# Side-chain replacements in a minibinder against a DUF4440 protein

The target is a DUF4440 domain-containing protein from Bdelloidea.

Target sequence: MSFDIVDKLNREFERGYNNGQVKEAVTTYASDGRLFANDKQVYEGLSQIEKYYTNARAAGNPKVELRTGQVIPCGSDYLVEISQYKINTDGGNYVVVWKKDGGQWKKIIDIFN

Starting minibinder: MLEELEKKKERVLEAIENQLDKKTAKKFMKAVRGFFDVLEDILKELIKSGADAQHLMDEVMEALYGKVEMFFGGKPVN

Folding the sequences together gives this model.
Amino acid sequence: MSFDIVDKLNREFERGYNNGQVKEAVTTYASDGRLFANDKQVYEGLSQIEKYYTNARAAGNPKVELRTGQVIPCGSDYLVEISQYKINTDGGNYVVVWKKDGGQWKKIIDIFN
Amino acid sequence: MLEELEKKKERVLEAIENQLDKKTAKKFMKAVRGFFDVLEDILKELIKSGADAQHLMDEVMEALYGKVEMFFGGKPVN
């Protein structure tokens, strides 16, 4: 099921991020992924996205909770996720576009807060 | 449907040009064009699948357009 696929991947991101393994968490993004982050900047590619999350942890956000909300299947190769996140006392919604690449689902667009 | 997507893209691009300095606007407009290229690919997949493409795309656009609009058009936060 599309929800379960995305929810499992969100647990993988949480595990990596929450254990300080940012590089592992970022593997849920595609190599050409774009992150439109809450600092009003766009991070393109795994290296820039990893830097964003590394800096977020350094700024005092050691734990994240991702609450998978709605997953819209868009043909065989795309899923659109509409969900909520929580970091310490902050939170908000986010939208992710997942693309199937080589049998694996990866985030190609991530827009939060 | 593609016409609606193009109109929404043009609205976001115009907002970026009107709200940001030229250098920053150019960077973000490139990112937004890439974002809308992805949306166009999604629409084509929905049409190809034979699903109710208009309904699903409306939900996708409501979610994604709202986030992009907040990203570029949101009020400053101290």
């Amino acid at each position: 099921m599309s929800f379960d696929i995305v929810d499992k991947l969100n647990r993988e991101f949480e595990r990596g991020y929450n254990n300080g393994q940012v590089k592992e968490a970022v593997t849920t993004y595609a190599s050409d992924g774009r992150l439109f982050a809450n600092d009003k900047q766009v991070y393109e590619g795994l290296s820039q996205i990893e830097k964003y999350y590394t800096n977020a942890r350094a700024a005092g956000n050691p734990k994240v909770e991702l609450r998978t909300g709605q997953v819209i299947p868009c043909g065989s190769d795309y899923l659109v996720e509409i969900s909520q996140y929580k970091i310490n006392t902050d939170g908000g919604n986010y939208v992710v576009v997942w693309k199937k690449d080589g049998g694996q689902w990866k985030k190609i667009i991530d827009i939060f807060n | 449907m593609l016409e609606e997507l193009e109109k929404k893209k043009e609205r976001v691009l115009e907002a970026i040009e009107n709200q940001l300095d030229k250098k920053t606007a150019k960077k973000f407009m490139k990112a937004v064009r890439g974002f809308f290229d992805v949306l166009e690919d999604i629409l084509k997949e929905l049409i190809k699948s034979g699903a109710d493409a208009q309904h699903l795309m409306d939900e996708v656009m409501e979610a994604l357009y709202g986030k992009v609009e907040m990203f570029f058009g949101g009020k400053p936060v101290n």

Every structure and binding outcome described here is a computational prediction, not a measurement.

## The helices against the target's strands

The first mutant of the starting design, our initial baseline, is p.Ile42Phe. Binder Ile42, in helix 2, nestles among target Cys74, Tyr78 and Val97. The mutant is predicted to bind far worse. No reliable pose emerges, so we can only infer that this hydrophobic site lacks room for a rigid ring.

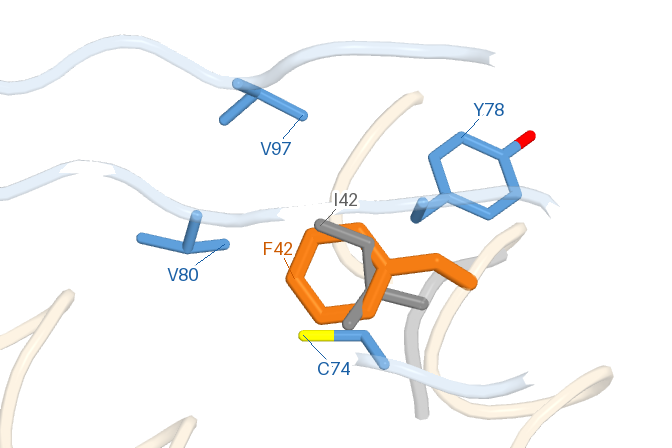
The p.Ile42Phe site, with the old side chain in gray, the new one in orange, and target Cys74, Tyr78, Val80 and Val97 in blue. Throughout, dashed lines are the polar contacts of just the one model drawn; the discussion ignores those that don't recur across predictions.

In helix 3, p.Ala63Leu enlarges a residue that touches target Ile82. Predicted binding is about the same, so the baseline stays. Leucine reaches target Asn93, Tyr94, Val95, Ile111 and Asn113, but the pose shifts and binder Glu59 loses its hydrogen bond to target Gln70. Gains and losses may cancel.

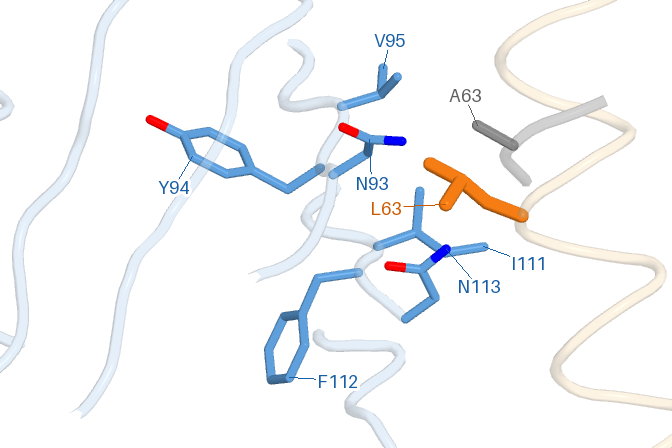
The p.Ala63Leu site near target Asn93, Val95, Ile111 and Asn113, with the old binder superimposed on the new pose.

Back in helix 2, p.Ala31His replaces a methyl group lying against target Phe36 and Val42. The calculation favors this mutant, which becomes the baseline. Histidine keeps those neighbors, reaches target Glu44 and hydrogen-bonds to target Arg34. Its flat, polar ring probably suits this border between hydrophobic and charged surface.

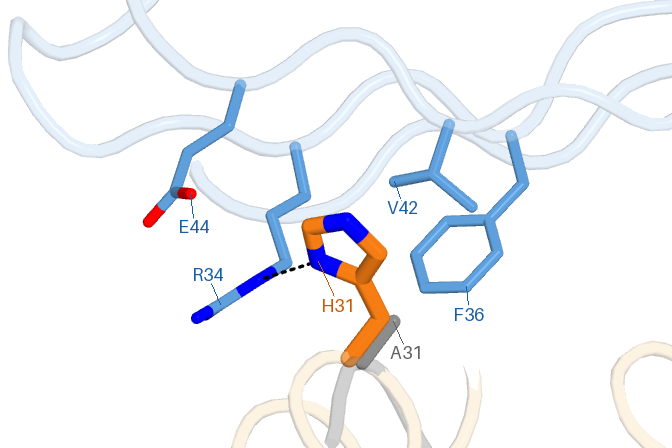
Replacement p.Ala31His beside target Arg34, Phe36, Val42 and Glu44.

With p.Asp41Met, a flexible hydrophobic chain replaces an acid resting on target Tyr78. The calculation has no clear preference, and aspartate stays. Methionine meets the same tyrosine, suggesting that this contact needs no charge.

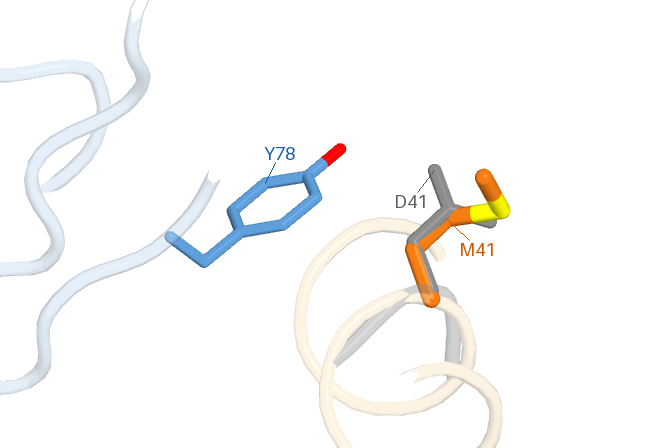
Replacement p.Asp41Met beside target Tyr78.

Next, p.Leu46Ala shortens a helix 2 side chain that leans on target Cys74. This mutant is predicted to bind much more tightly and becomes the baseline. Alanine only grazes the cysteine, and the binder resettles: its Glu45 meets target Cys74, and its His55 takes over from Glu59 in hydrogen-bonding to target Gln70. Leucine may have been propping the helices away from a better fit.

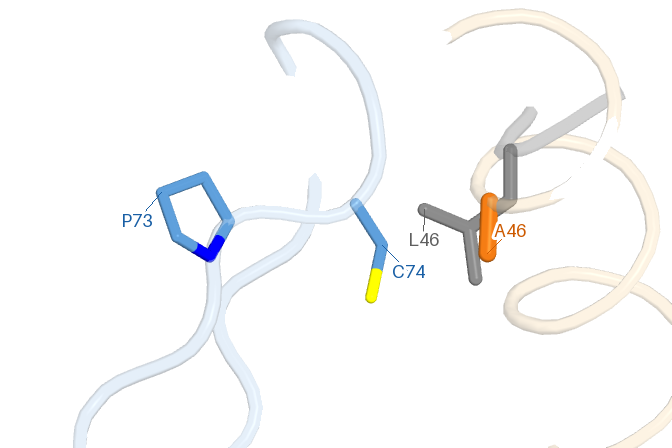
Replacement p.Leu46Ala beside target Pro73 and Cys74.

## Around target Phe36 and the adjoining loop

On the baseline carrying His31 and Ala46, p.Phe28Asp puts an acid in place of a helix 2 ring that covers target Phe36 and Val42. It underperforms badly in silico. Aspartate finds no lasting partner and the pose moves, probably because a short, charged group cannot cover this nonpolar patch.

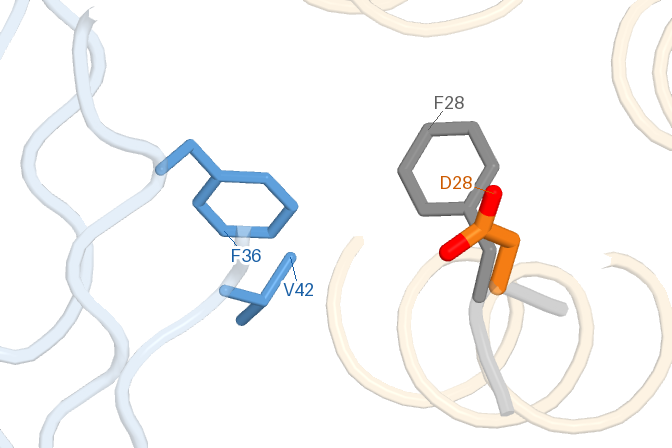
Replacement p.Phe28Asp with target Phe36 and Val42.

The replacement p.Lys67Glu reverses a charge in helix 3. The lysine lies along target Phe36 and Ile111, hydrogen-bonds to the backbone of target Ala37, Asp39 and Gln41, and forms a salt bridge with that aspartate. The mutant is strongly disfavored by the calculation. In a shifted pose, glutamate touches target Val95 and Ile111 and hydrogen-bonds to target Asn113. A likely cause is that a carboxylate cannot donate hydrogen bonds to the loop's carbonyls.

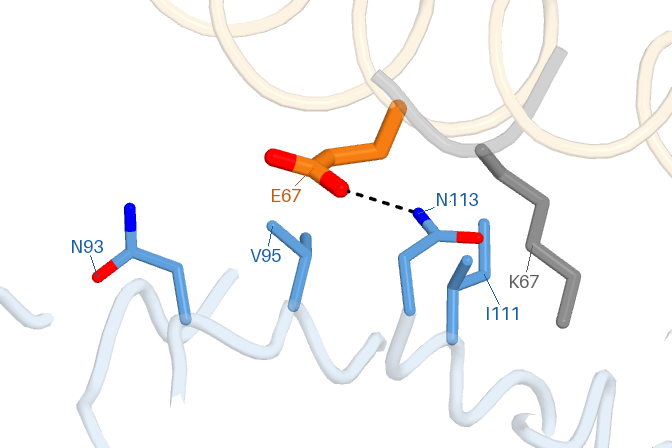
The p.Lys67Glu site near target Asn93, Val95, Ile111 and Asn113, with the old binder superimposed on the new pose.

A helical turn later, p.Phe71Trp enlarges a ring set against target Lys40 and Gln41. The two designs are about level by the score, and phenylalanine stays. Tryptophan contacts target Phe36, Lys40 and Val42, while binder Lys67 changes backbone partners and loses its salt bridge. The site seems to accept either ring, and the bridge looks dispensable.

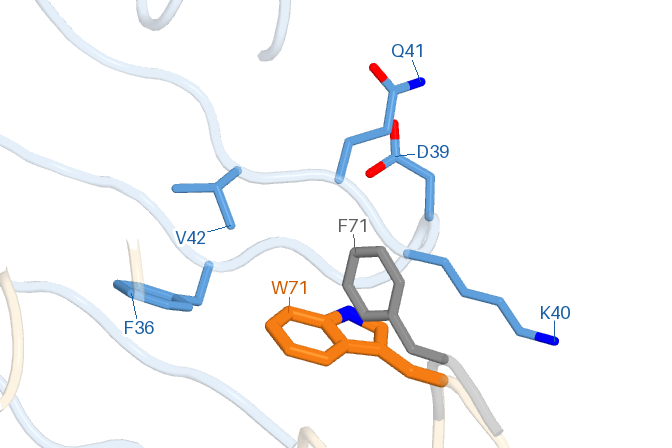
Replacement p.Phe71Trp near target Phe36, Lys40, Gln41 and Val42.

## Along helix 3

The replacement p.Leu56Val trims a side chain that spans target Ile72, Cys74 and Val80. Predicted binding is far weaker. Valine retains only the cysteine, and the binder shifts, losing contacts as far away as its Phe28 and His31. Leucine's reach appears to matter for seating the whole interface.

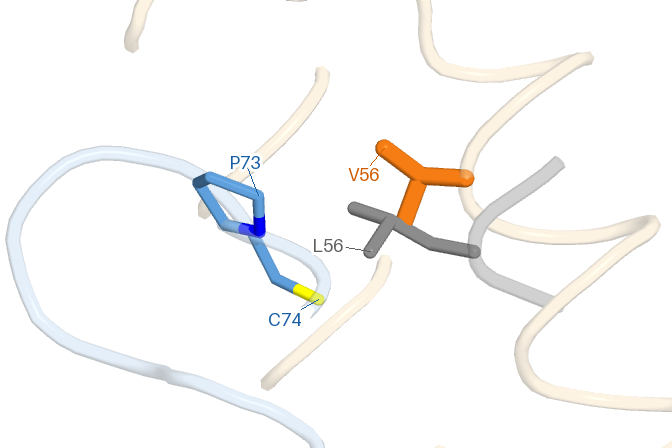
The p.Leu56Val site near target Pro73 and Cys74, with the old binder superimposed on the new pose.

In p.Glu59Pro, the outgoing residue rests against target Ile82. The mutant is inferior by the score. Proline keeps that contact, but binder Val38, Asp41 and Ile42 lose some of theirs. Lacking a backbone amide hydrogen, proline may distort helix 3 and disturb its neighbor.

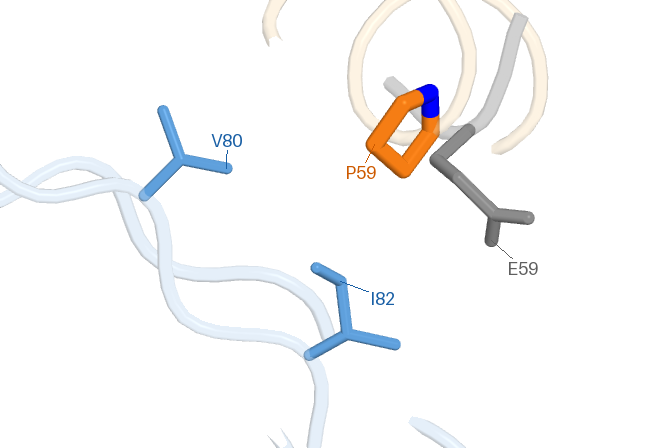
Replacement p.Glu59Pro with target Val80 and Ile82.

With p.Met70Leu, a branched chain replaces a flexible one beside target loop residues Asn38 and Asp39. This mutant is predicted to bind much worse. Those contacts give way to a backbone hydrogen bond with target Lys40, and the pose changes. Methionine may follow the loop's contour in a way leucine cannot.

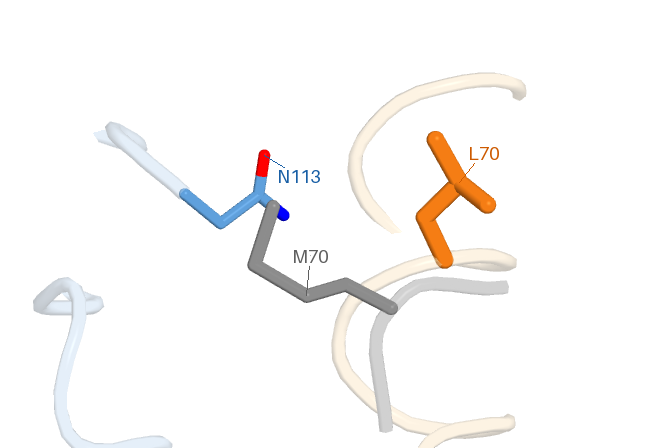
The p.Met70Leu site near target Asn113, with the old binder superimposed on the new pose.

## Polar side chains at the interface

In helix 2, p.Glu45Ala cuts back a residue touching target Cys74 and Tyr78. Little changes by the score, and glutamate stays. Alanine keeps the cysteine contact, while binder Ser49 gains a hydrogen bond to the backbone of target Gly75. The acid itself seems unnecessary.

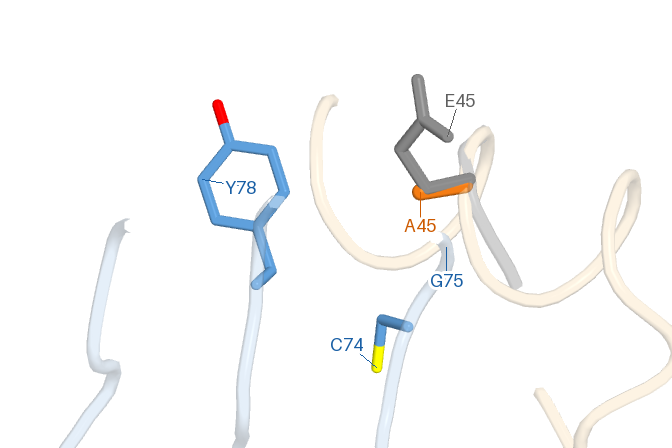
Replacement p.Glu45Ala with target Cys74, Gly75 and Tyr78.

The mutant p.Lys67Phe revisits the lysine that lies on target Phe36 and Ile111 and bonds to the nearby loop. It underperforms in silico, though less severely than the glutamate mutant. The ring contacts target Phe36, Lys40, Gln41 and Val42. Its packing probably compensates only partly for lysine's hydrogen bonds.

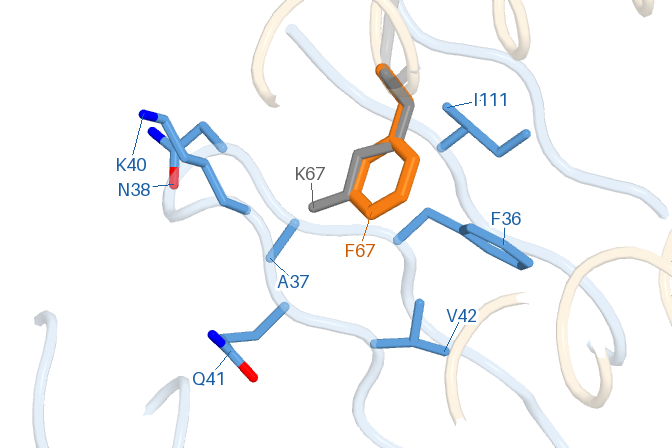
Replacement p.Lys67Phe near target Phe36, Lys40, Gln41 and Val42.

With p.Glu45Gly, the side chain beside target Cys74 and Tyr78 disappears altogether. The calculation heavily disfavors this mutant. Glycine makes no persistent contact, and the binder moves. Since alanine is tolerated, the position likely needs at least a methyl group, for contact or to keep the helix stable.

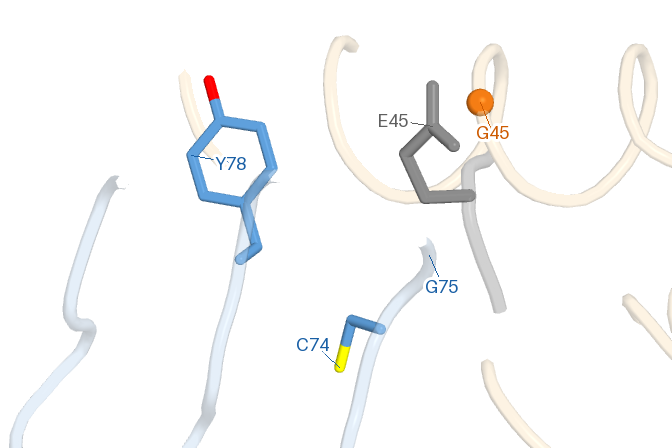
Replacement p.Glu45Gly with target Cys74, Gly75 and Tyr78.

The replacement p.His31Asn substitutes an amide for the ring among target Arg34, Phe36, Val42 and Glu44. It is predicted to bind more weakly. Asparagine keeps the same partners, including the hydrogen bond to the arginine, so the local contacts do not explain the result. Histidine may simply fill the space better.

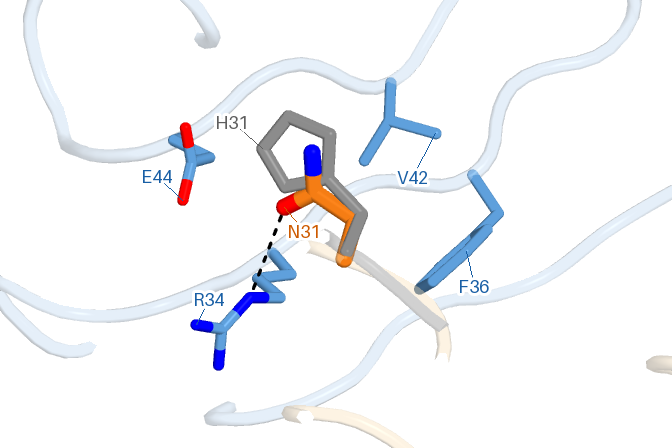
Replacement p.His31Asn among target Arg34, Phe36, Val42 and Glu44.

In helix 3, p.His55Leu replaces a residue hydrogen-bonded to target Gln70. Predicted binding is essentially unchanged, and histidine stays. Leucine leans on target Ile72 instead, apparently an even trade of polar for hydrophobic contact.

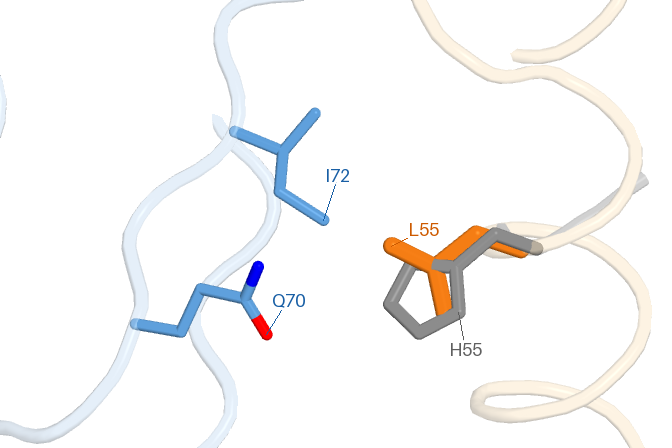
Replacement p.His55Leu with target Gln70 and Ile72.

## The hydrophobic face and its rim

Also in helix 3, p.Val60Ala shrinks a residue that only brushes target Val80 and Val95. The mutant outperforms the baseline in silico and takes its place. Alanine has no stable target contact, while binder Lys67 exchanges its bonds to target Asp39 for one to the backbone of target Phe112. The contacts offer no clear explanation, though alanine's greater preference for helices could contribute.

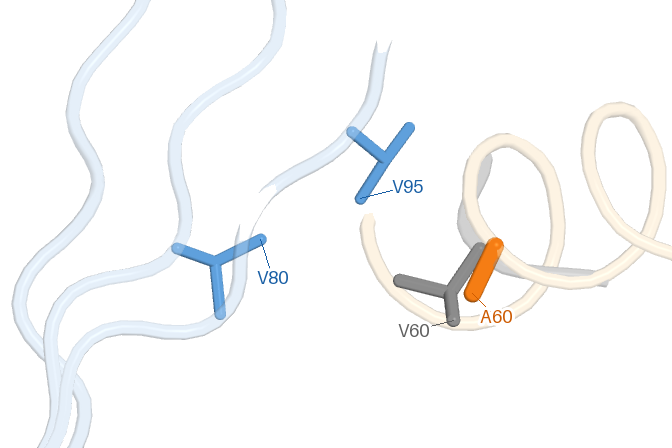
Replacement p.Val60Ala with target Val80 and Val95.

On this baseline, p.Phe35Ile replaces a helix 2 ring seated on target Phe36, Ile109 and Ile111. The mutant is far inferior by the score. Isoleucine misses target Ile111, the pose shifts, and binder Phe28 leaves its patch. The broad ring is probably needed to span these strands.

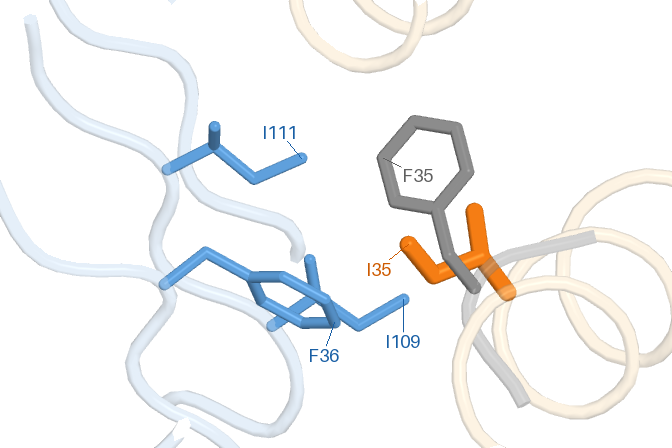
Replacement p.Phe35Ile with target Phe36, Ile109 and Ile111.

In the loop after helix 3, p.Gly73Glu adds an acid where the binder just skims target Lys40. Binding is predicted to be about the same, and glycine stays. Glutamate forms a salt bridge with that lysine, but competition from water may leave little net gain.

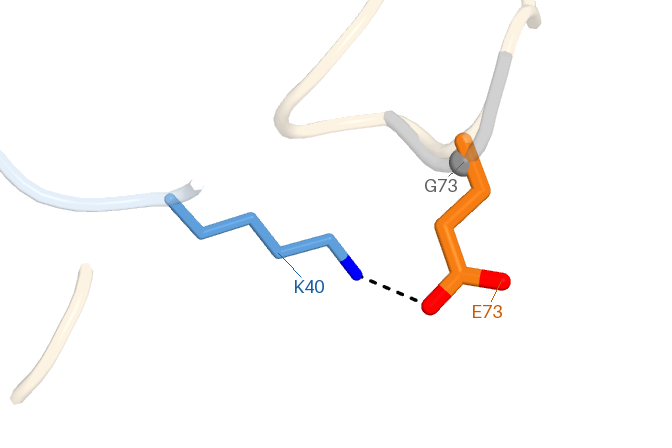
Replacement p.Gly73Glu with target Lys40.

## The interface as a whole

The best-ranked design carries p.Ala31His, p.Leu46Ala and p.Val60Ala. It is predicted to bind far better than the start, with a confidently modelled interface.

Final sequence: MLEELEKKKERVLEAIENQLDKKTAKKFMKHVRGFFDVLEDILKEAIKSGADAQHLMDEAMEALYGKVEMFFGGKPVN

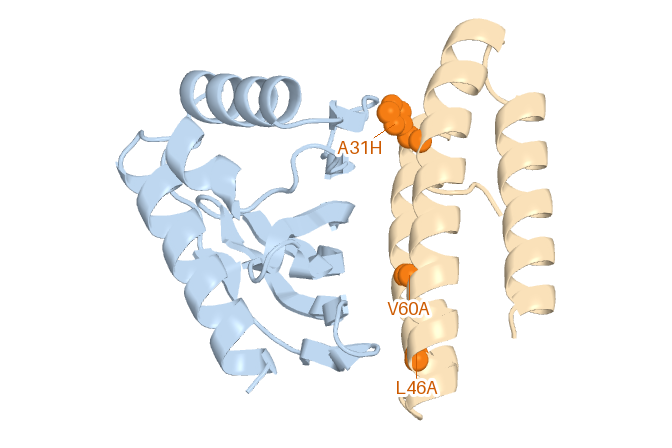
The final complex, with the target in pale blue, the binder in pale orange and the side chains that differ from the start as orange spheres.

The predictions favor closely fitted hydrophobic side chains across the target's strands. On the binder, that means aromatic rings at 28 and 35 around target Phe36, isoleucine at 42 between target Cys74, Tyr78 and Val97, and leucine at 56 reaching target Ile72 and Val80. At the polar margins they favor binder His31 against target Arg34, binder Lys67 donating hydrogen bonds to the target backbone, and flexible binder Met70 along the loop. Alanine is preferred to the larger residues tried at binder positions 46 and 60.

Binder positions 41, 45, 55, 63, 71 and 73 each tolerate an alternative without clear predicted gain. The calculations argue against phenylalanine at 42 or 67, acids at 28 or 67, leucine at 70, and the smaller side chains tried at 31, 35 and 56. They also disfavor helix-weakening residues, namely glycine at 45 and proline at 59.